Side-chain replacements in a minibinder against diadenosine tetraphosphate hydrolase

The target was a diadenosine tetraphosphate hydrolase from Bacteroidota, or possibly one domain of that enzyme.

Target sequence: MKKFDTIEYLSVGTPKQREAFRVLSHHKIIELLAQYRPVLAGTFPLDIAVPGSDLDVLCYWQEAGHFKQHVTNSFSGFENFTLREVTINNQHTIITNFFADGLEVEVFGQNIPVKQQMAYRHMIIEYKILSKKGDNFRQQVIALKQSGLKTEPAFAQLLGIEGNPYTALLEFNV

Starting sequence of the 80-residue minibinder: MKEEIVNIVNDSYRHLTDEPKPPPLDFDADLIEIPDDAKNIDIEITRKNGKLHFKVRILDEYGNVLKVYYISPDGKVTEE

A model of the two together, with the target as the first chain:
């Protein structure tokens, strides 16, 4: 899948997607992360964002210390900048959050190529489902997210998928 | 888990302080207790006036906070 390799598709998308493009481009967020194979993932690429949704930028780092130093140098001047290191599913993860023009940006880096990261794999399957099911299904996903569900649980509920939504959705035959 | 916390703190100290090649931060990791049901860690790193502060959250498998520790720039460990 090459659609998400760049953010240019946002420039001709919905109003929320065009705003995301403008913010990311103005602050050169993707360009600042270029050495880490950045990919915008999550609800904005899929056009299922709700109030409070953030911009999720996935990164692949090889040396944690260098990545931490780079994101701190690049983004610590933004509003509400934070840096965290967490273990998610036994994977060392570095997360920084900040606000750019009122939109929250989350930079999420692992020592795994971006297209192998769970968030990317979820986005690809969710994209295929949305493409096949159409706008009525999209609006149902948005409604569940507005009610408080996260994206993968919302998809799993609408599709009748049992078990852990985050793993079961990856096996869904589109 | 204690070893992972020590490695993260020292790696961050090495890369995020203003001083090139600083010595490892001297803190007593034995003051950090790891509960039997601990599964994950979350370390928030703050730089204030060139000095690093660490907030260490020890989490269970559901993401609930079991313990919180602070590590100050001079290596003092306190529990929240």
């Amino acid at each position: 899948m090459k659609k998400f390799d760049t953010i240019e598709y946002l420039s001709v998308g919905t109003p929320k997607q065009r705003e995301a493009f403008r913010v990311l481009s103005h602050h050169k967020i993707i360009e600042l992360l270029a050495q880490y194979r950045p990919v915008l993932a999550g609800t904005f690429p899929l056009d299922i964002a709700v109030p409070g949704s953030d911009l999720d930028v996935l990164c692949y780092w090889q040396e944690a210390g260098h990545f931490k130093q780079h994101v701190t140098n690049s983004f610590s001047g933004f509003e509400n900048f934070t840096l965290r290191e967490v273990t998610i599913n036994n994977q060392h993860t570095i997360i920084t959050n900040f606000f750019a023009d009122g939109l929250e940006v989350e930079v999420f880096g692992q020592n795994i190529p971006v297209k192998q990261q769970m968030a990317y794999r979820h986005m690809i399957i969710e994209y295929k489902i949305l493409s096949k099911k159409g706008d009525n299904f999209r609006q149902q996903v948005i409604a569940l997210k507005q009610s408080g569900l996260k994206t993968e649980p919302a998809f799993a509920q609408l599709l009748g998928i049992e078990g852990n939504p985050y793993t079961a959705l990856l096996e869904f035959n589109v | 888990m204690k070893e992972e916390i020590v490695n993260i703190v020292n790696d961050s100290y090495r890369h995020l302080t203003d001083e090139p090649k600083p010595p490892p931060l001297d803190f007593d990791a034995d003051l950090i207790e790891i509960p039997d049901d601990a599964k994950n860690i979350d370390i928030e790193i703050t730089r204030k006036n060139g000095k690093l502060h660490f907030k260490v959250r020890i989490l269970d498998e559901y993401g609930n906070v079991l313990k919180v520790y602070y590590i100050s720039p001079d290596g003092k460990v306190t529990e929240e």

The site comprised a target strand running from Thr82 to Ile88 and a neighbouring helix bearing Gly65, His66, Lys68 and Gln69. All structures and binding outcomes described here were predicted by computation, and none was measured.

In the starting model, the binder's first strand paired with the target strand, Ile41, Ile43 and Ile45 making backbone hydrogen bonds to target Thr87, Glu85 and Leu83, respectively. Between them, binder Asp42 and Glu44 met target Arg84. The binder's first helix reached target Glu85 through Ile8 and Ser12, and the target helix through Asp11, Ser12, His15 and Leu16. Each mutant was made from the best design so far and compared with it.

1. The replacements L16E, N40L and D42L together pushed predicted binding sharply downward. Binder Leu16 had rested against target Lys68 and Gln69, Asn40 had grazed Thr87, and Asp42 had formed a salt bridge with Arg84 while touching Val86. The mutant could not be placed reliably on the target. Loss of the salt bridge and loss of the nonpolar side chain at position 16 were both plausible causes, but they could not be separated.

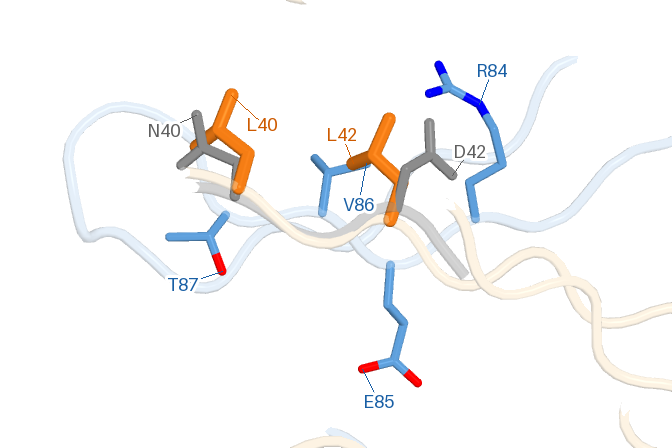
N40L and D42L overlaid on the earlier design's pose near target Arg84 to Thr87, with old side chains in gray, new ones in orange and target residues in blue. Here and below, any dashes link polar atoms that lie close in one sampled model; the description keeps to bonds found in a majority of the models.

2. The E44L mutant was expected to bind far more strongly than the starting design. Binder Glu44 had lain against target Arg84 without forming a salt bridge, and leucine kept that contact, perhaps better suiting the hydrocarbon portion of the arginine. Elsewhere, binder His15 gained contact with target His66, Ser12 lost its hydrogen bond to Glu85, and binder Arg57 came near the similarly charged Arg84. This mutant became the best design so far.

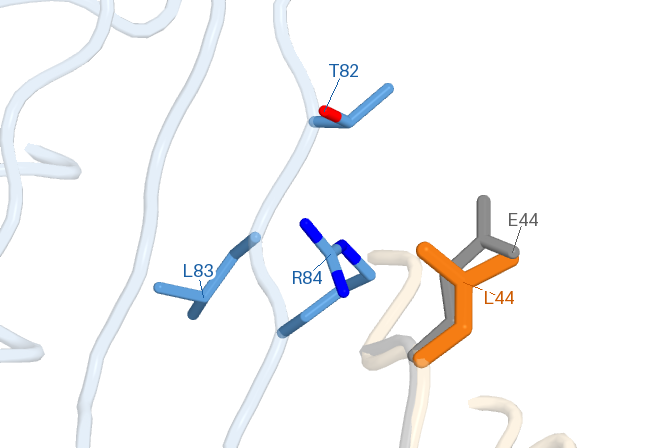
E44L beside target Thr82, Leu83 and Arg84.

3. Set against the E44L design, the mutant with H15Y, T17S and L44E was predicted to be worse. Binder Tyr15 kept the histidine's contacts and added packing against target Gln69, while loop position 17 had no lasting contact with either side chain. Glu44 still lay against target Arg84, but it undid the preceding replacement and was therefore the likeliest cause. Leu44 was retained.

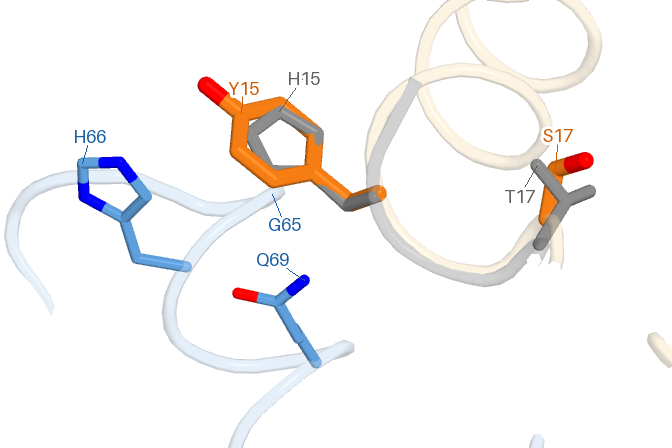
H15Y and T17S with target Gly65, His66 and Gln69.

4. What H15Y alone produced in the model was essentially unaltered binding. Like histidine, the tyrosine rested on target Gly65 and His66 and made a backbone hydrogen bond to Gln69. Added packing against Gln69, and between binder Ile45 and target Glu85, brought no evident benefit. Either flat ring apparently could cover the surface left open by the glycine, and the replacement was set aside.

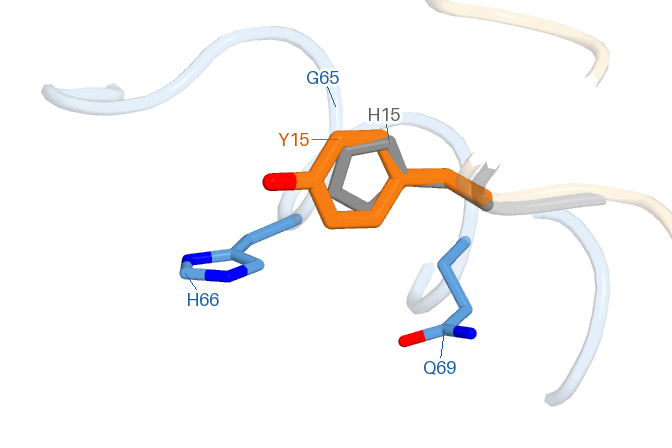
H15Y beside target Gly65, His66 and Gln69.

5. D42Y drove predicted binding steeply downward. Where binder Asp42 had paired with target Arg84 and touched Val86, the mutant gave no dependable arrangement of the complex. Tyrosine removed a negative charge and added a bulky ring, and either change might have disturbed the paired strands. Asp42 was kept.

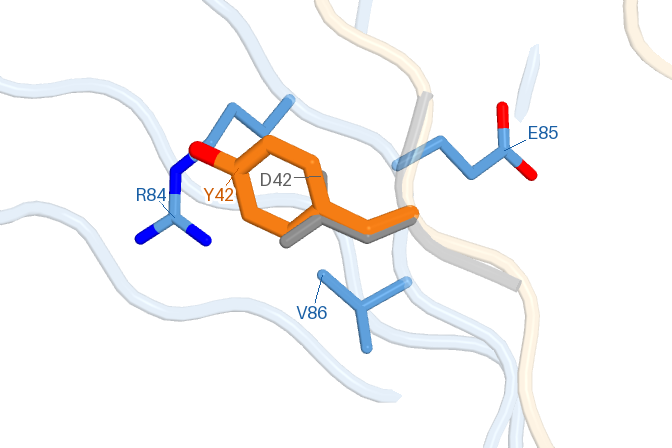
D42Y overlaid on the earlier design's pose, with target Arg84, Glu85 and Val86.

6. With H15Y, R47P and V68T, binding was expected to be on par with that of the best design so far. Binder Tyr15 again met target Gly65, His66 and Gln69. Arg47, in the binder's first strand, had only brushed target Thr72 and Ser76, and proline made no persistent contact; position 68, in its third strand, made none before or after. Both positions seemed peripheral to the interface, and none of the three replacements was adopted.

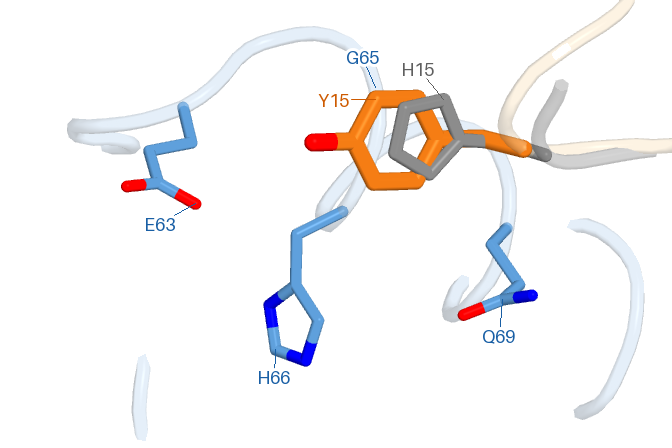
H15Y with target Glu63, Gly65, His66 and Gln69.

7. Compared with the best design so far, the combination of H15Q, D42T and I45L was computed to be far worse. No trustworthy model of the complex emerged. The replacements removed the ring over target Gly65 and His66, took away the charge facing Arg84, and reshaped the side chain against Leu83. The result with D42Y made position 42 a suspect, although the other two could have contributed. All were discarded.

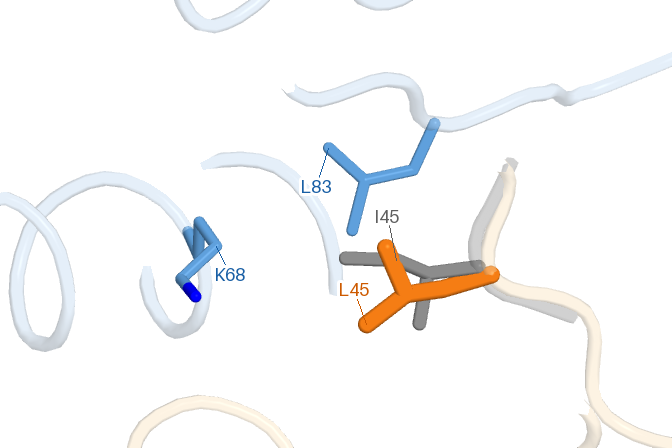
I45L overlaid on the earlier design's pose, near target Lys68 and Leu83.

8. L44V produced weaker predicted binding. Binder Val44 still touched target Arg84, but valine is one carbon shorter than leucine and branches closer to the backbone, so it probably covered the arginine less well. Its general preference for strands was apparently no compensation, and leucine stayed.

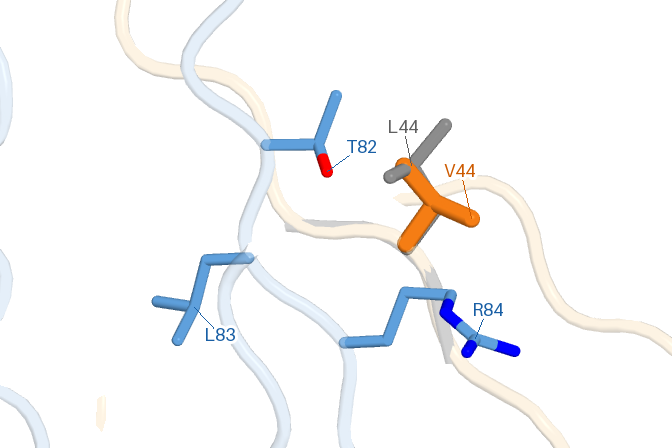
L44V beside target Thr82, Leu83 and Arg84.

9. D42H sent modelled binding far downward. The mutant had no well-defined position on the target, so its contacts could not be assigned. Histidine is polar but mostly uncharged at neutral pH, and presumably could not replace the salt bridge from binder Asp42 to target Arg84. The replacement was rejected.

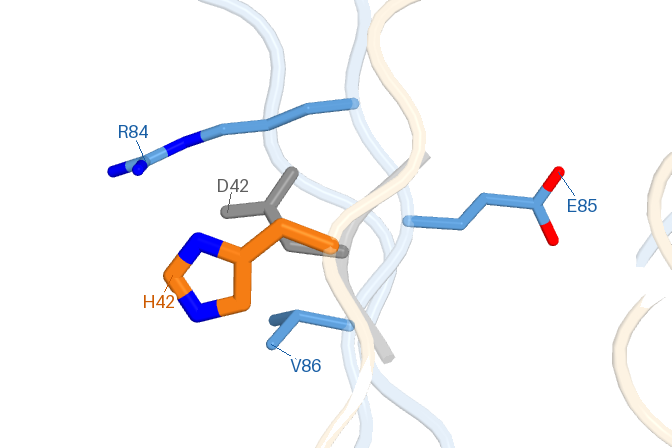
D42H with target Arg84, Glu85 and Val86.

10. For the mutant carrying I43W, I45W and R47L, binding was expected to be much weaker than that of the best design so far. Binder Ile43 and Ile45 had made backbone hydrogen bonds to target Glu85 and Leu83, whereas Arg47 had scarcely reached the target. No reliable complex was obtained. Backbone pairing still requires the side chains to fit, and two tryptophans may have crowded the interface or the binder's own core. The set was dropped without any one cause being isolated.

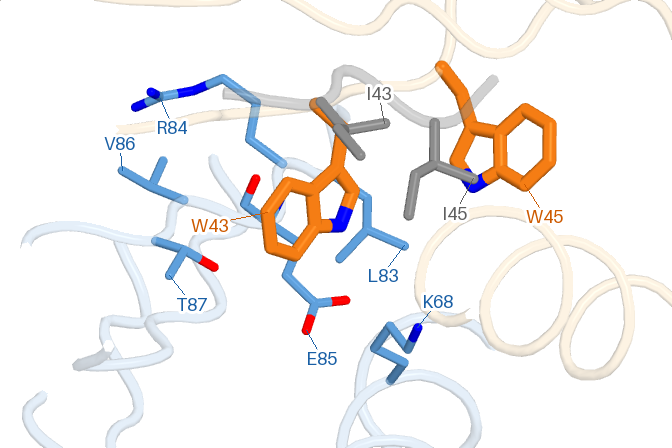
I43W and I45W overlaid on the earlier design's pose, with target Lys68 and Leu83 to Thr87.

11. Relative to the best design so far, D42E was predicted to be worse. Binder Glu42 preserved the salt bridge to target Arg84 and packed against both Arg84 and Val86. However, binder Leu44 lost its contact with Arg84, and binder Arg57 no longer lay near that residue. The longer acid may have held the arginine in a different position, retaining the charge pair at the expense of neighbouring packing. Aspartate remained in place.

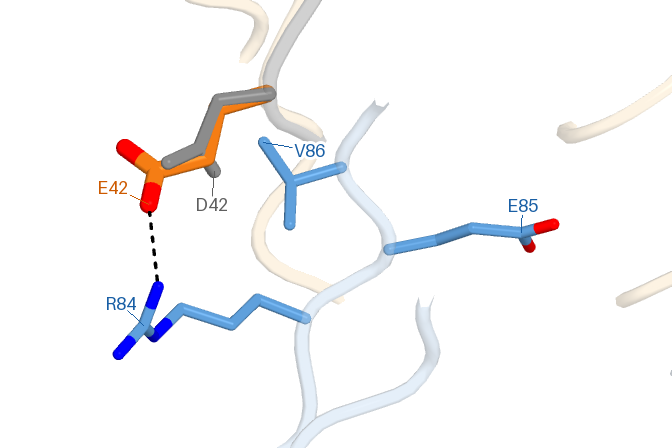
D42E beside target Arg84, Glu85 and Val86.

12. What N10Q produced was tighter predicted binding. Neither asparagine nor glutamine at this position in the binder's first helix made a sustained contact with the target, so the contacts did not explain the gain. Glutamine generally favors helices more than asparagine does and might have steadied this one. The mutant, now carrying E44L and N10Q, became the best design so far.

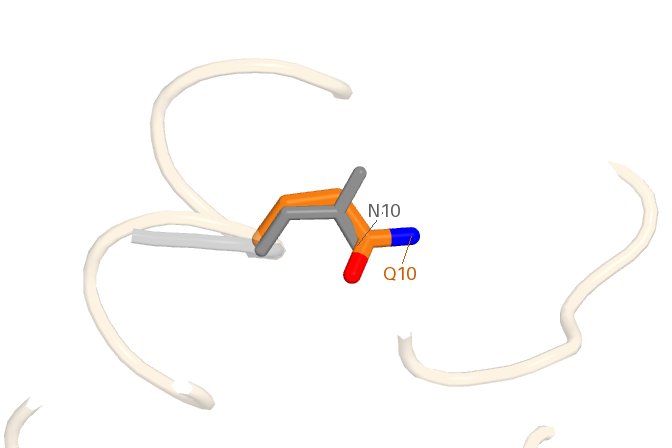
N10Q, with no target residue near enough to be drawn.

13. D11N moved predicted binding essentially nowhere. Binder Asp11 had made a hydrogen bond to the backbone of target Gly65 and a salt bridge with Lys68. Asparagine kept the former and exchanged the latter for a hydrogen bond, suggesting that a polar group of this size sufficed without the charge. The best design so far was unchanged.

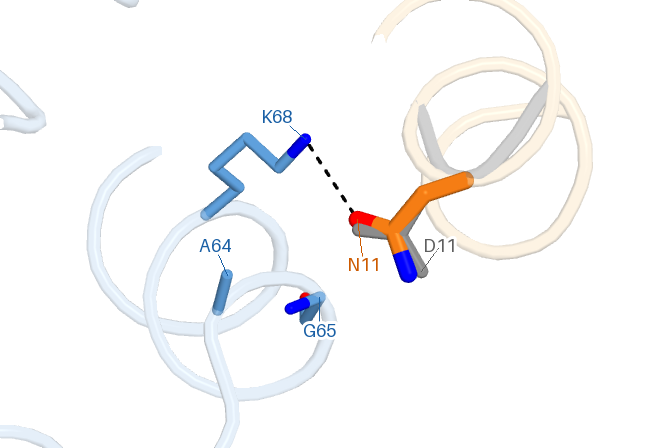
D11N beside target Ala64, Gly65 and Lys68.

14. The I8Y mutant was expected to bind more weakly than the best design so far. In the binder's first helix, tyrosine kept the isoleucine's contact with target Glu85 and also reached His92. Binder Ser12 regained its hydrogen bond to Glu85, but binder Asn40 lost one to the backbone of target Asn89. The larger ring may have shifted the binder enough to loosen that end of the strand pair, and Ile8 was retained.

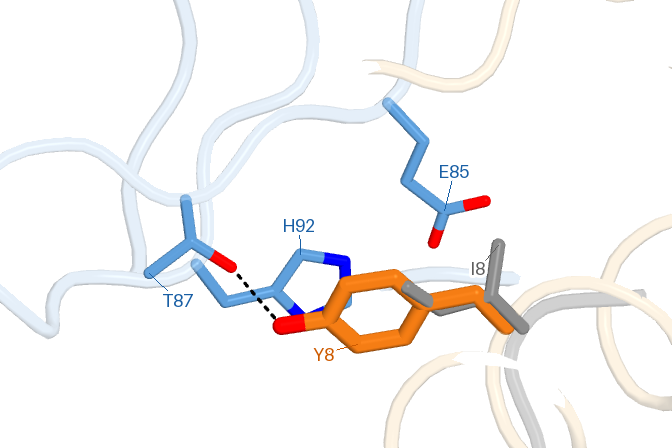
I8Y with target Glu85, Thr87 and His92.

15. Against the best design so far, L44I came out far worse in the prediction. Binder Leu44 had packed against target Arg84, whereas isoleucine only skimmed Leu83 and Arg84. Since the two are isomers, shape seemed to matter more than nonpolar character alone. Isoleucine, like valine, branches at the beta carbon, which apparently suited this position poorly. Leucine was again kept.

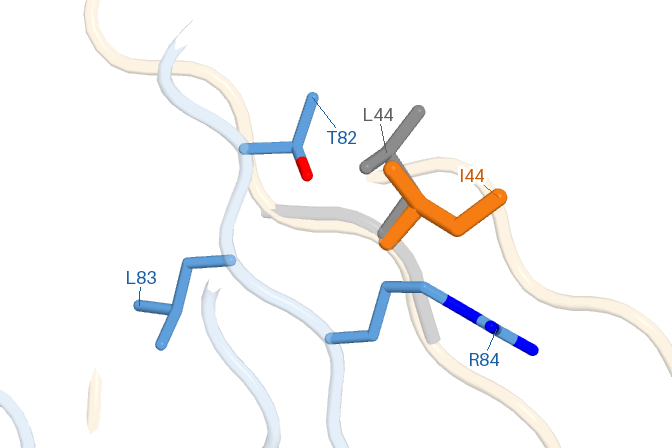
L44I beside target Thr82, Leu83 and Arg84.

16. D42R yielded much weaker predicted binding. The binder could no longer be positioned with confidence. Reversing the charge removed the acidic partner of target Arg84 and would have set a second arginine beside it, making repulsion a reasonable inference. Since uncharged replacements had also fared very poorly, losing the acid may have been enough. Asp42 stayed.

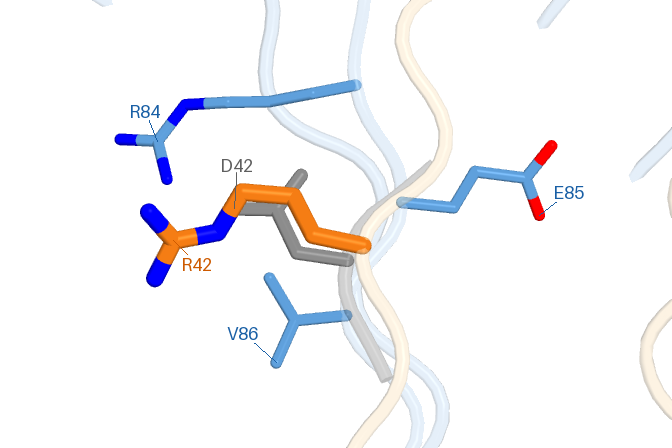
D42R with target Arg84, Glu85 and Val86.

17. Together, D11P, L16I and I41V pushed computed binding sharply downward. Binder Asp11 had engaged target Gly65 and Lys68, Leu16 had lain against Lys68 and Gln69, and Ile41 had paired with and packed against Thr87. The mutant gave no credible complex and was discarded. Proline lacks the amide hydrogen needed within a helix and was an obvious suspect, but its effect was not separated from the other two.

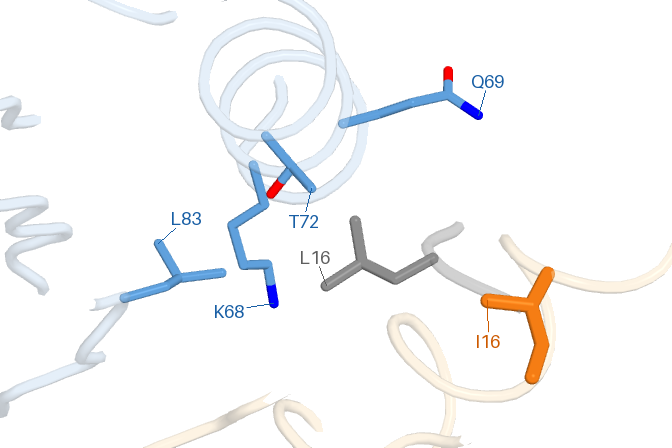
L16I overlaid on the earlier design's pose, with target Lys68, Gln69, Thr72 and Leu83.

18. For the mutant combining D11N, H15Y and N64K, binding was expected to be stronger than that of the best design so far. Binder Asn11 made hydrogen bonds to the backbone of target Gly65 and, in place of the salt bridge, to Lys68. Tyr15 preserved the histidine's contacts with Gly65, His66 and Gln69, and binder loop position 64 had no stable contact before or after. D11N and H15Y had each been neutral alone, and N64K was never tested singly, so the gain could have come from the lysine or from the combination. The contacts did not settle the matter, and all three were kept.

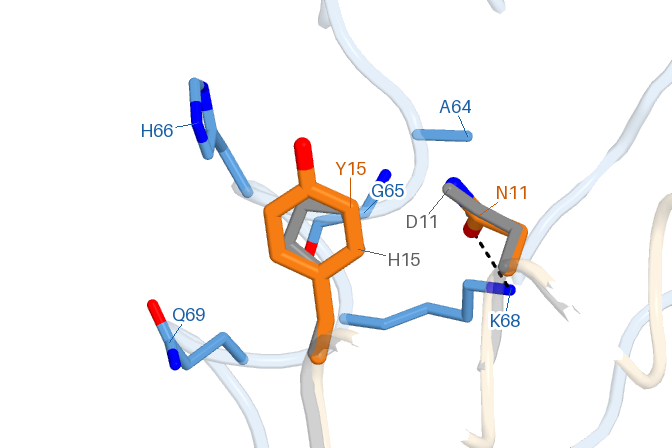
H15Y and D11N with target Ala64, Gly65, His66, Lys68 and Gln69.

The best design overall carried N10Q, D11N, H15Y, E44L and N64K. Its interface was modelled with confidence, and it was predicted to bind far better than the starting design.

Final sequence: MKEEIVNIVQNSYRYLTDEPKPPPLDFDADLIEIPDDAKNIDILITRKNGKLHFKVRILDEYGKVLKVYYISPDGKVTEE

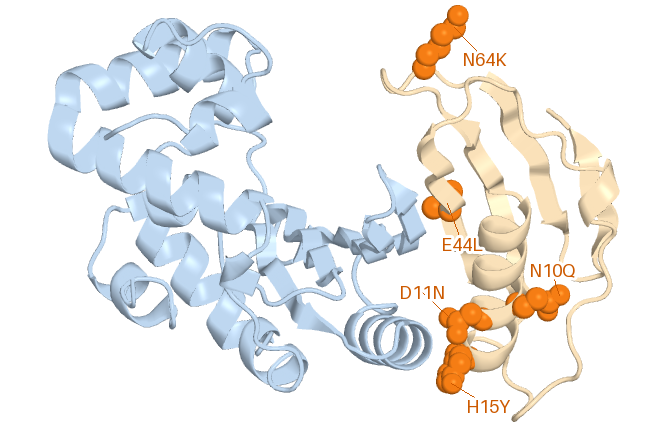
The whole final complex, with the target in pale blue, the binder in pale orange and the side chains that differ from the start as orange spheres.

For this target, the predictions favored a binder that paired backbone to backbone with target Thr87, Glu85 and Leu83, here through Ile41, Ile43 and Ile45, and offered two complementary side chains to target Arg84. Binder position 42 called for a short acid: glutamate was worse than aspartate, and tyrosine, histidine and arginine were far worse. Position 44 called for leucine, which outperformed glutamate, valine and isoleucine. Binder Asn40 extended the strand's contacts to target Ile88 and Asn89.

Along the binder's first helix, the predictions preferred isoleucine to tyrosine at position 8, against target Glu85. They accepted a short polar residue, aspartate or asparagine, at position 11 for target Gly65 and Lys68, and a ring, histidine or tyrosine, at position 15 over Gly65 and His66. Binder Ser12 and Leu16 completed the contacts with the target helix, and glutamine was favored over asparagine at position 10 despite having no steady contact. The changes to avoid were loss of the acid at 42 and beta branching at 44 and, less certainly because they were tested only in combinations, tryptophans in the pairing strand, proline in the helix and replacement of Leu16.